# A helical minibinder against a MoaD/ThiS family protein: replacements along helix 1 and its neighbors

The chemical problem here is a mixed surface. The target offers a few exposed aromatic side chains on its strands, which a binder would do well to cover with greasy groups. Around them lie arginines, acidic residues and a polar loop, all of which lose contact with water when a binder settles over them and need something in return. A good binder has to serve both kinds of surface with a few short helices.

The target is a MoaD/ThiS family protein from Bacillota; proteins of this family are small sulfur carriers with a ubiquitin-like fold. The structures and the verdicts on binding below are all computed, and no experiment stands behind them.

Target sequence: MISIELALFATLRIYNPNGESSEPFKMQVPEGSTVAYLLETLKIPPGESKQVFINSCRQELDYVLQEGERVAVFPPIAGG

Starting binder, 71 residues: GSSSSDGFTEEDIKYAAKFFKDNAKDLGEKLGVDAEKVISEIDAAAKKAKNGSEAIELFSSIIQKAKEEAS

Here is the predicted structure of the unmutated complex.
């Protein structure tokens, strides 16, 4: 298990298991977990595109999480 | 002003800003980035952004520019 810090923003706040909030919370995931697995665990639907930032960088769903990383998930930015 | 037209509240923008500011501190330690300057720019961007989507783009751009200047 690894520990990450996660924050869910805007319309994604309802998926926070600690209550509807954008406050960051720690959670543990199996070593080798991807961003996609994390979203699935939180029951966040695979929508169009979500903006996922890990530390200071936007990352793809197949990115493998590392111990102590900060993850921020935002809803899709408006697209035409 | 930006209110909740894109679903972001002021609290959302505050927490997003904190996320990027914490990352700026790490960059200061690892890459010699001027973390205090970056943090100040993030705070300013949070106040001037028209909505949460713009705020996130601004925060990301500030971080990226600082990383390029340090390398």
């Amino acid at each position: 298990m690894i520990s990450i810090e996660l924050a869910l923003f805007a319309t994604l706040r309802i998926y926070n298991p600690n209550g509807e909030s954008s406050e960051p919370f720690k959670m543990q995931v199996p070593e080798g977990s991807t961003v996609a697995y994390l979203l699935e665990t939180l029951k966040i639907p695979p929508g169009e595109s979500k903006q996922v930032f890990i530390n200071s960088c936007r990352q793809e769903l197949d990115y493998v999480l590392q111990e102590g990383e900060r993850v921020a998930v935002f809803p899709p930015i408006a697209g035409g | 002003g930006s209110s909740s037209s894109d679903g972001f509240t002021e609290e959302d923008i505050k927490y997003a800003a904190k996320f990027f500011k914490d990352n700026a501190k790490d960059l200061g330690e690892k890459l010699g980035v001027d973390a205090e300057k970056v943090i100040s720019e993030i705070d300013a961007a949070a106040k001037k952004a028209k909505n949460g989507s713009e705020a996130i783009e601004l925060f990301s751009s500030i971080i990226q520019k600082a990383k390029e200047e340090a390398s």

In the starting model, helix 1 of the binder does most of the work. Binder F19 covers target F53, R70, V71 and A72, while binder A16 sits against target F9 and F74. Binder D12 forms a salt bridge with target R13, and binder D26 forms one with target R70. Binder N23 reaches the target loop at N55 and S56. Helix 3 adds smaller contacts through S53, I56, S60 and I63, and the loop residue F8 touches target A10, F74 and P75. This design is the first reference.

## N23→K and L27→R

This variant places two positive charges on the binder's helix 1, and it is predicted to impair binding severely. The reference stands. N23 touches target N55 and S56 and hydrogen-bonds to target R70. K23 keeps the loop contact but loses the hydrogen bond. L27 only grazes target S56, and R27 only grazes C57. A likely reason is charge: lysine brings a positive group close to an arginine that asparagine could hydrogen-bond.

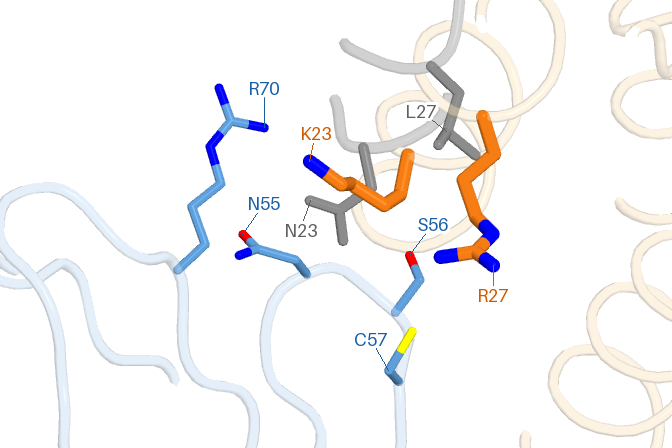
Close-up of N23→K and L27→R near target N55, S56, C57 and R70, with the old side chains gray, the new ones orange and the target's residues blue. Throughout, dashed lines are the polar contacts of just the one model drawn; the text follows the consensus of the predictions, so the two can differ.

## Y15→Q, A16→R and F19→L

Three neighbors on helix 1 change together, and the variant underperforms in silico by a wide margin. The reference is kept. Y15 lies against target F9, S22, E23 and P24, A16 against F9 and F74, and F19 against F53, R70, V71 and A72. After the replacements, the model no longer places any of the three reliably, so their new contacts cannot be read. Putting a charged arginine where a small alanine met two aromatic rings probably hurts, but the three effects cannot be separated.

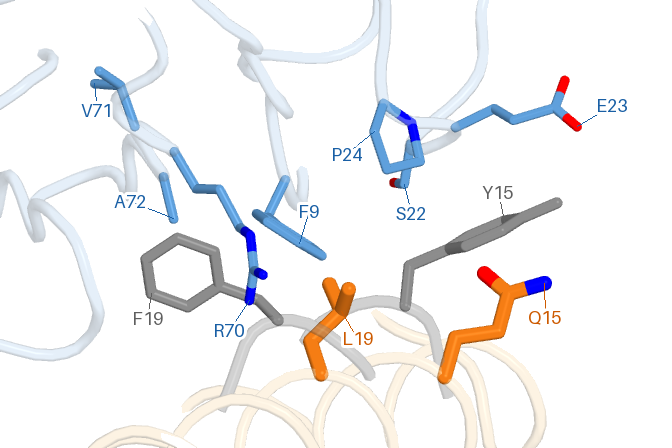
Close-up of Y15→Q and F19→L near target F9, S22, E23, P24, R70, V71 and A72.

## L27→A and E57→T

One replacement trims helix 1 and the other removes a charge from helix 3. The variant is predicted to bind about as well as the reference, which stays in place. L27 had only a marginal contact with target S56, and A27 has none. Position 57 stays at the margin of target I77 with either residue. Nearby, binder I56 trades target F53 for I77, while S53 lets go of I77. With so little contact at stake, a level result is unsurprising.

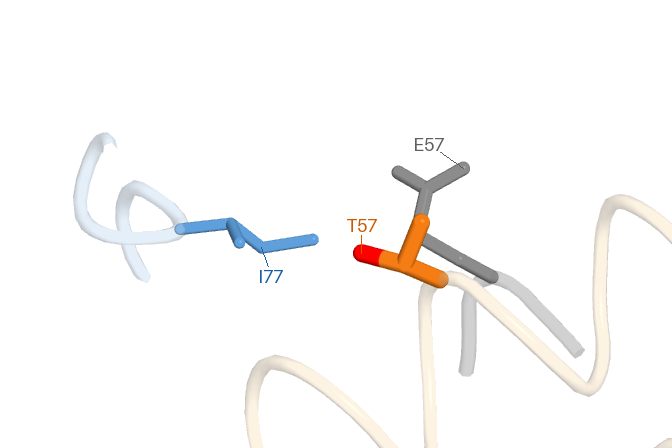
Close-up of E57→T near target I77.

## F8→Y, Y15→N and I56→V

This variant is predicted to improve binding, and it becomes the new reference. Y8 keeps the contacts of F8 with target A10, F74 and P75. N15 gives up target E23 and P24 but still touches F9 and S22, and it now hydrogen-bonds to both the side chain and the backbone of S22. V56 keeps target F74 and loses F53. Elsewhere, binder F20 gains F74 and L27 gains S56, although binder E11 now sits near the like-charged target E23. The polar match between asparagine and serine may contribute, but the three replacements are not tested apart.

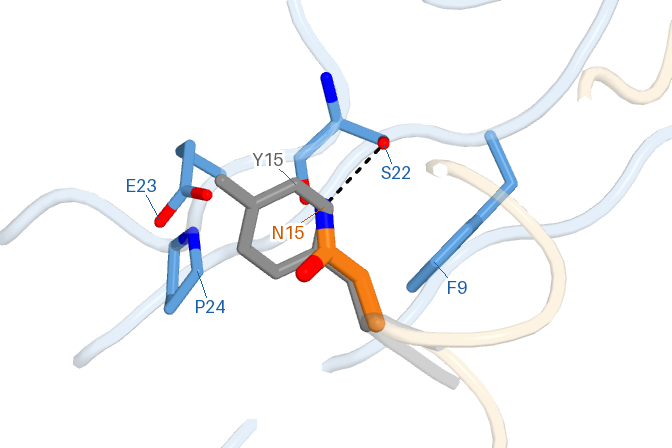
Close-up of Y15→N near target F9, S22, E23 and P24.

## K14→R, E57→M and I63→M

In silico, this variant matches the reference without surpassing it, so nothing is carried forward. Position 14, on helix 1, has no steady contact before or after. E57 grazes target I77, and M57 does not hold it. On helix 3, I63 rests against target S56, while M63 has only a slight contact there. Binder K67 gains a hydrogen bond to the backbone of S56, which may offset that loss.

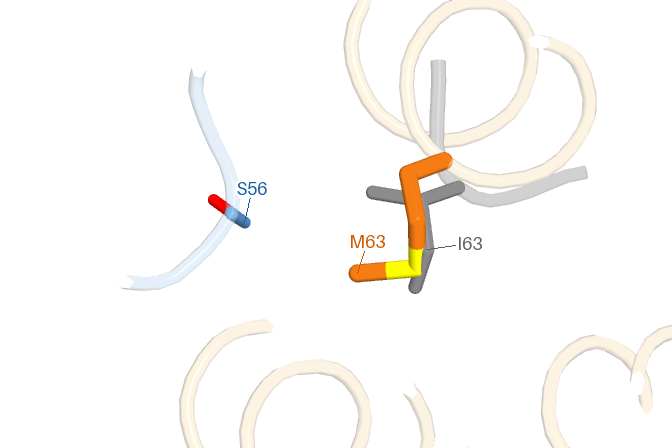
Close-up of I63→M near target S56.

## F59→L and S60→G

Both replacements are on helix 3, and the predicted binding is again level with the reference, which remains. Position 59 makes no steady contact with the target as either phenylalanine or leucine. S60 touches target F53, and G60, having no side chain, keeps only a trace of that contact. Binder K67 picks up target C57. The serine contact appears to be worth little here.

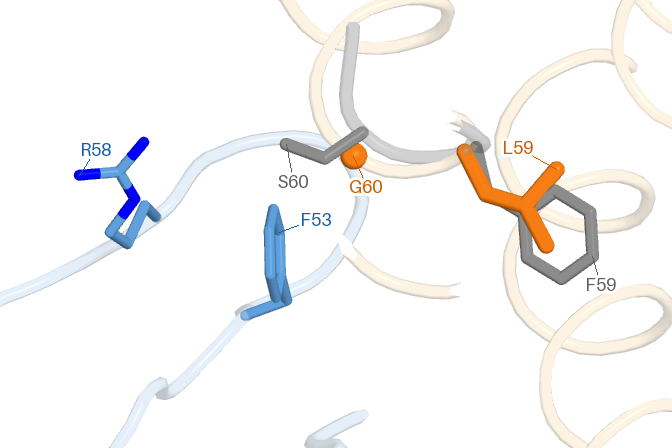
Close-up of F59→L and S60→G near target F53 and R58.

## N15→H, F20→Y and E57→R

This variant is predicted to impair binding, and the reference stays. H15 keeps the contacts of N15 with target F9 and S22 and adds E23, with hydrogen bonds to the backbones of S22 and E23. F20, by contrast, touches target F53 and F74, and Y20 leaves both for S56. R57 stays at the edge of I77, as E57 did. The gain at position 15 does not rescue the variant. Losing two ring contacts at position 20 is a plausible cause, since tyrosine's hydroxyl makes it more polar than phenylalanine.

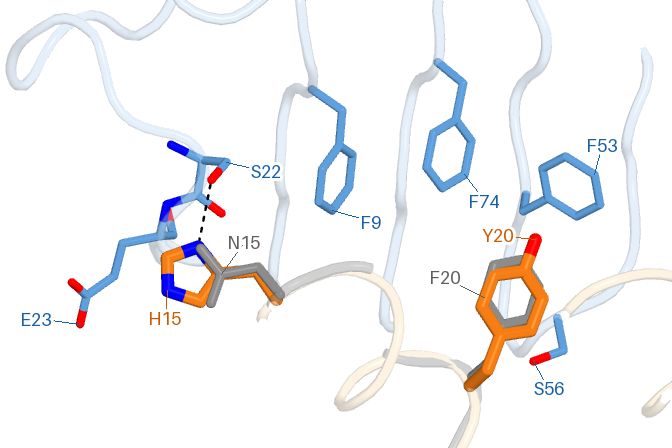
Close-up of N15→H and F20→Y near target F9, S22, E23, F53, S56 and F74.

## D6→Q and V56→I

With one replacement in the N-terminal loop and one on helix 3, this variant is predicted to perform on a par with the reference, which is retained. D6 only grazes target A10. Q6 touches P75 and hydrogen-bonds to the backbone of P76. I56 rests on F74 just as V56 does. Meanwhile binder F20 loses target F74 and L27 loses S56, so the new contacts in the loop may simply be paid for on helix 1.

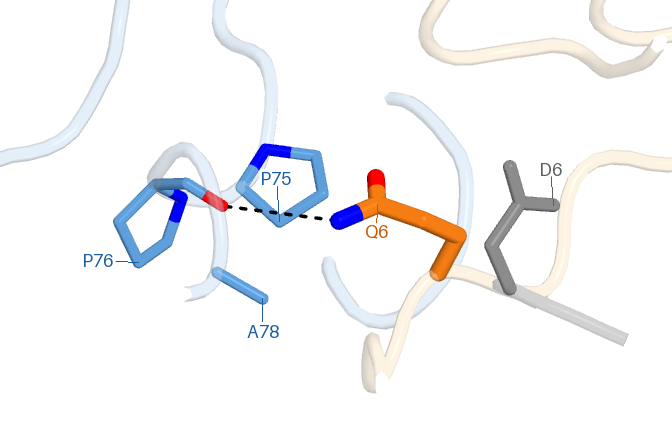
Close-up of D6→Q near target P75, P76 and A78.

## F19→M and N23→L

Two helix 1 positions change, and the variant underperforms in silico. The reference is unchanged. F19 covers target F53, N55, R70, V71 and A72; M19 keeps R70 and A72, adds F9 and loses the rest. L23 still touches target N55 and S56, but it cannot make the hydrogen bonds that N23 made to R70 and to the backbone of N55. The likely reason is a flat ring and a polar group both giving way to plain aliphatic side chains, with no way to say which matters more.

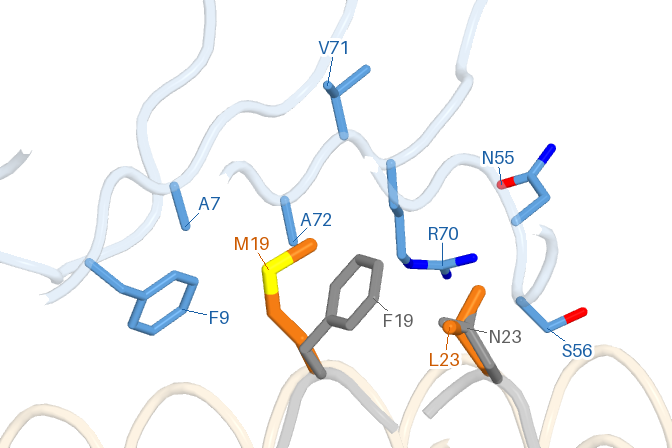
Close-up of F19→M and N23→L near target A7, F9, N55, S56, R70, V71 and A72.

## F20→I and N23→E

This pair is also predicted to impair binding, so the reference remains. F20 sits against target F53 and F74, whereas I20 has only a slight contact with S56. E23 gains a salt bridge with target R70 and keeps its touch on N55 and S56, but the hydrogen bond to the backbone of N55 is gone. Binder F19 also loses F53. The new salt bridge evidently does not make up for the rest, and the lost aromatic contacts are the likeliest cost.

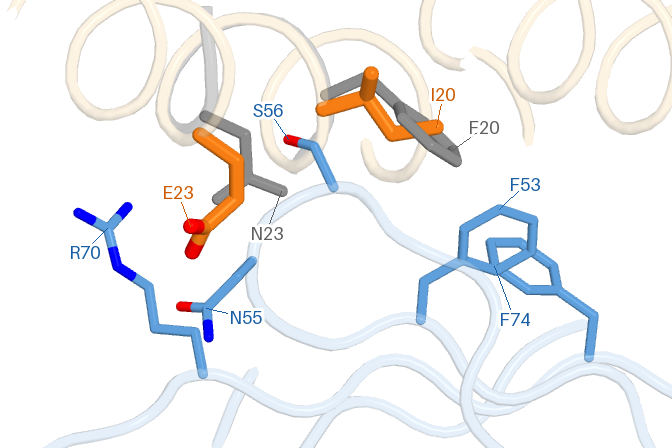
Close-up of F20→I and N23→E near target F53, N55, S56, R70 and F74.

## S2→P, E36→D and S60→G

This variant outperforms the reference in silico and replaces it. The contacts don't explain why. Position 2, in the N-terminal loop, and position 36, on helix 2, have no steady contact with the target before or after. G60 again loses most of the touch that S60 had on target F53. The same glycine gave a level result alongside F59→L, so it can't be credited alone, and the benefit may lie in the binder itself.

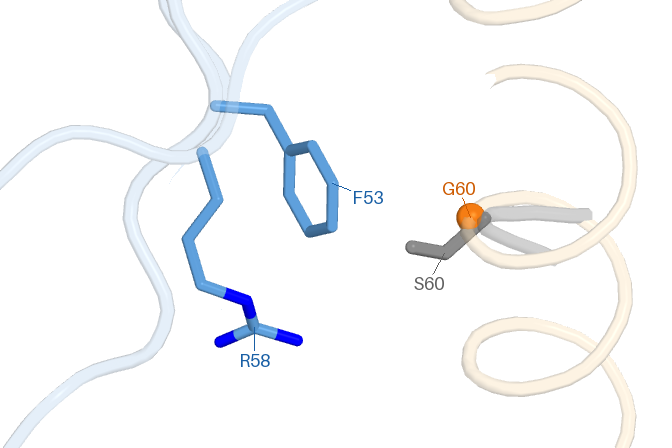
Close-up of S60→G near target F53 and R58.

## D22→R and Q64→E

One charge is reversed on helix 1 and another is added on helix 3. The variant is predicted to improve binding and becomes the reference. D22 meets target R70 only through a hydrogen bond from its own backbone. R22 forms a salt bridge with target E5 and lies along R70, despite the like charge. E64, where glutamine had no steady contact, pairs with target R58. Both new side chains find an opposite charge, which probably helps, though their shares are unknown.

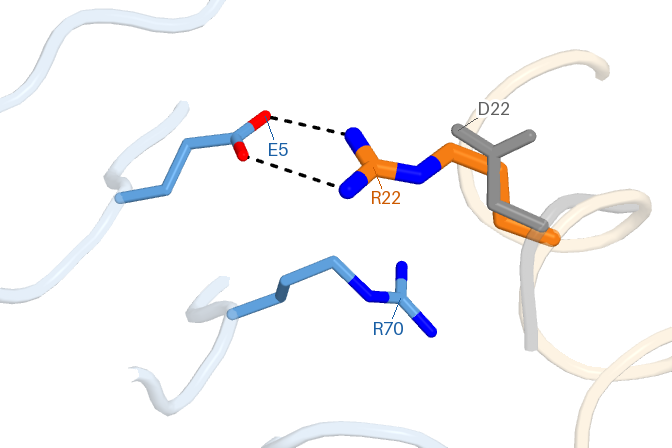
Close-up of D22→R near target E5 and R70.

## D6→M, E11→D and L27→F

This variant is predicted to impair binding, and the reference holds. M6 reaches target A78, where D6 only grazed A10. D11 moves out of the like-charge clash with E23 and lightly meets S22. F27 keeps the contact of L27 with S56 and adds N55. Each change looks harmless or better on its own contacts, so they don't account for the result. The one clear loss is the hydrogen bond from binder K67 to the backbone of S56.

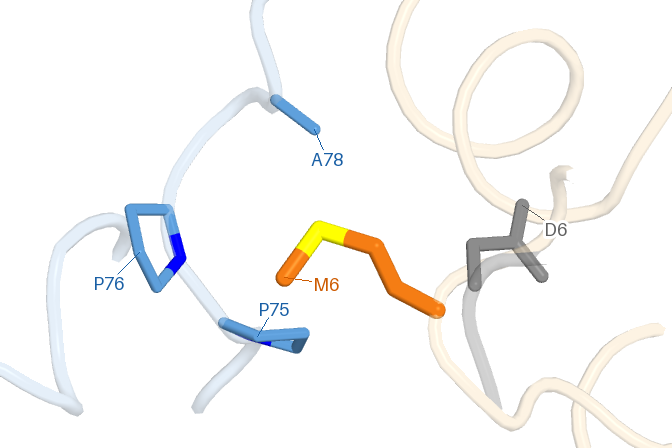
Close-up of D6→M near target P75, P76 and A78.

## F20→V, L27→Y and I63→S

Two helix 1 residues and one on helix 3 change, and the predicted loss of binding is large. The reference stays. V20 has no steady contact, where F20 held target F53 and F74. Y27 exchanges S56 for N55. S63 still touches S56 and adds a hydrogen bond to its backbone, but binder N23 loses its own bond to the backbone of N55. Valine is probably too small to replace the ring at position 20, though the other two replacements may share the blame.

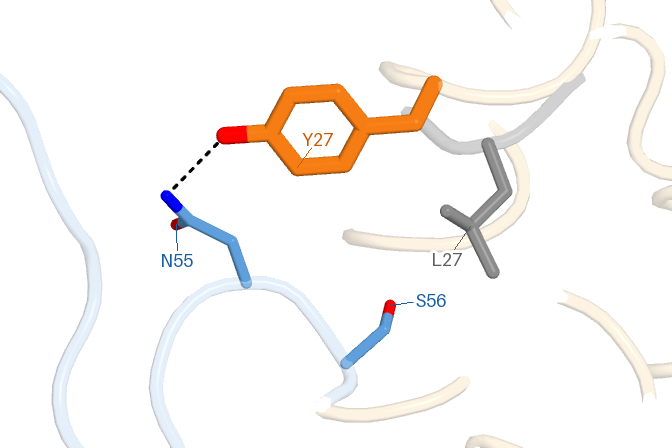
Close-up of L27→Y near target N55 and S56, with the old binder laid onto the new pose.

## A16→M and F19→E

This variant falls far behind the reference in silico and is dropped. M16 keeps both contacts of A16, target F9 and F74. F19 had touched target F53, R70 and A72, with a backbone hydrogen bond to R70. E19 keeps none of these and ends up near the like-charged target E5. An acidic group in place of an aromatic ring is the obvious suspect, although the added bulk at position 16 is not ruled out.

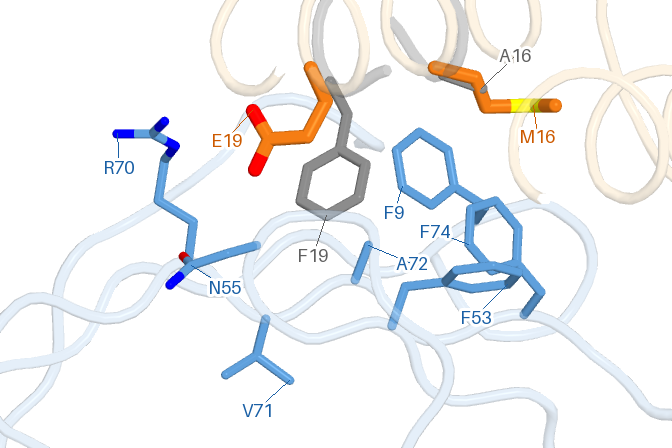
Close-up of A16→M and F19→E near target F9, F53, N55, R70, V71, A72 and F74.

## Y8→L, F19→L and L27→V

All three side chains stay hydrophobic or become so, yet the variant is predicted to bind far worse than the reference, which is kept. L8 still touches target A10 and F74. L19 holds only A72, having lost F53, R70 and the backbone hydrogen bond to R70. V27 no longer reaches S56. The shrinkage at position 19 costs the most contact, which suggests that greasiness without an aromatic ring is not enough there.

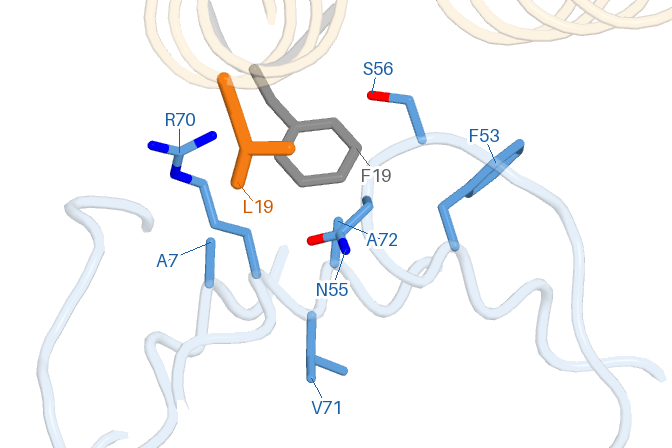
Close-up of F19→L near target A7, F53, N55, S56, R70, V71 and A72.

## D12→Q and N23→Q

Two polar residues on helix 1 become glutamine, and the variant is predicted to impair binding severely. The reference remains. D12 forms a salt bridge with target R13 and hydrogen-bonds to S22 and to the backbone of A10. Q12 only touches R13. Q23 hydrogen-bonds to S56 but loses both R70 and the backbone of N55. Glutamine is neutral and cannot form the salt bridge, a likely part of the loss.

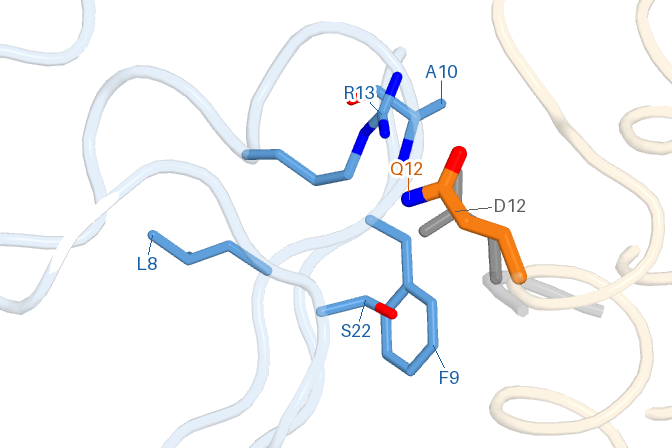
Close-up of D12→Q near target L8, F9, A10, R13 and S22.

## Y8→F, A16→I and I63→V

These look like mild replacements, but the variant underperforms in silico by a large margin, and the reference stands. F8, I16 and V63 each keep the target contacts of the residue they replace. The losses are elsewhere: binder F20 leaves target F74, L27 leaves S56, and E64 leaves R58. The larger side chain at position 16 may disturb the fit, but the contacts alone don't explain so large a drop.

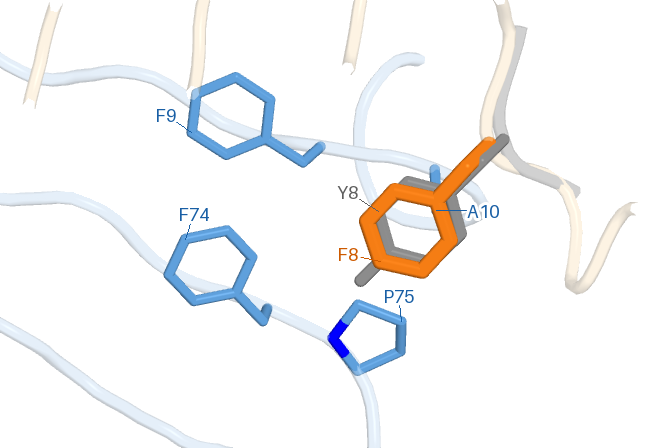
Close-up of Y8→F near target F9, A10, F74 and P75.

## K25→I and E57→M

A charge is removed from helix 1 and another from helix 3. The variant is predicted to improve binding and becomes the reference. Neither position has a steady contact with the target, before or after, and the salt bridge from binder E64 to target R58 disappears. The contacts therefore give no reason for the gain. M57 was part of a level result earlier, in other company, so it can't be singled out.

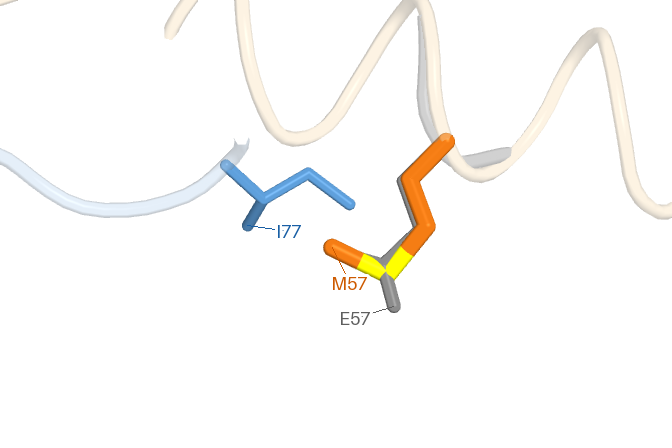
Close-up of E57→M near target I77.

## The best design

The variant with I25 and M57 is the overall best, and it is predicted to bind far better than the starting design.

Final binder: GPSSSDGYTEEDIKNAAKFFKRNAIDLGEKLGVDADKVISEIDAAAKKAKNGSEAVMLFGSIIEKAKEEAS

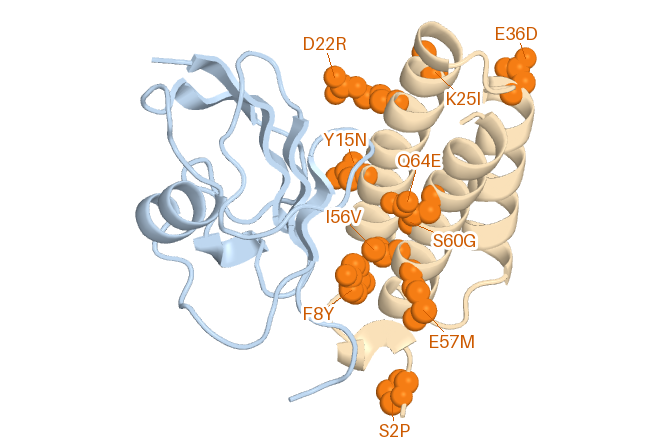
The whole final complex, with the target pale blue, the binder pale orange and the side chains that differ from the start shown as orange spheres.

## What this target wants from a binder

The predictions favor a helix 1 that sets aromatic rings against the target's strands and pairs its polar groups with the rim. Binder positions 19 and 20 call for phenylalanine. Leucine, methionine and glutamate at 19, and tyrosine, isoleucine and valine at 20, all appear in weaker variants, though always beside other replacements. Position 16, facing target F9 and F74, seems to want alanine: arginine, methionine and isoleucine all came with large predicted losses, again in company.

Around this core, the polar partners look specific. Aspartate at position 12 answers target R13, and asparagine at 15 suits S22. Asparagine at 23 serves both R70 and the N55 loop, and lysine, leucine, glutamate and glutamine there all featured in weaker variants. Arginine at 22 can pair with target E5. Aspartate at 26 pairs with R70 but was never varied.

At position 27, leucine is a sensible default: alanine cost nothing noticeable in the early background, while arginine, phenylalanine, tyrosine and valine sat in weaker variants. Helix 3 plays a supporting part, with small hydrophobic residues at 56 and 63 and glycine tolerated at 60.

What the predictions advise against is shrinking the rings, placing charge against the aromatic patch, or swapping one polar group for another as if they were equivalent. They also counsel modesty: two of the improvements came from replacements whose contacts with the target explain nothing, so a contact list is only a partial guide.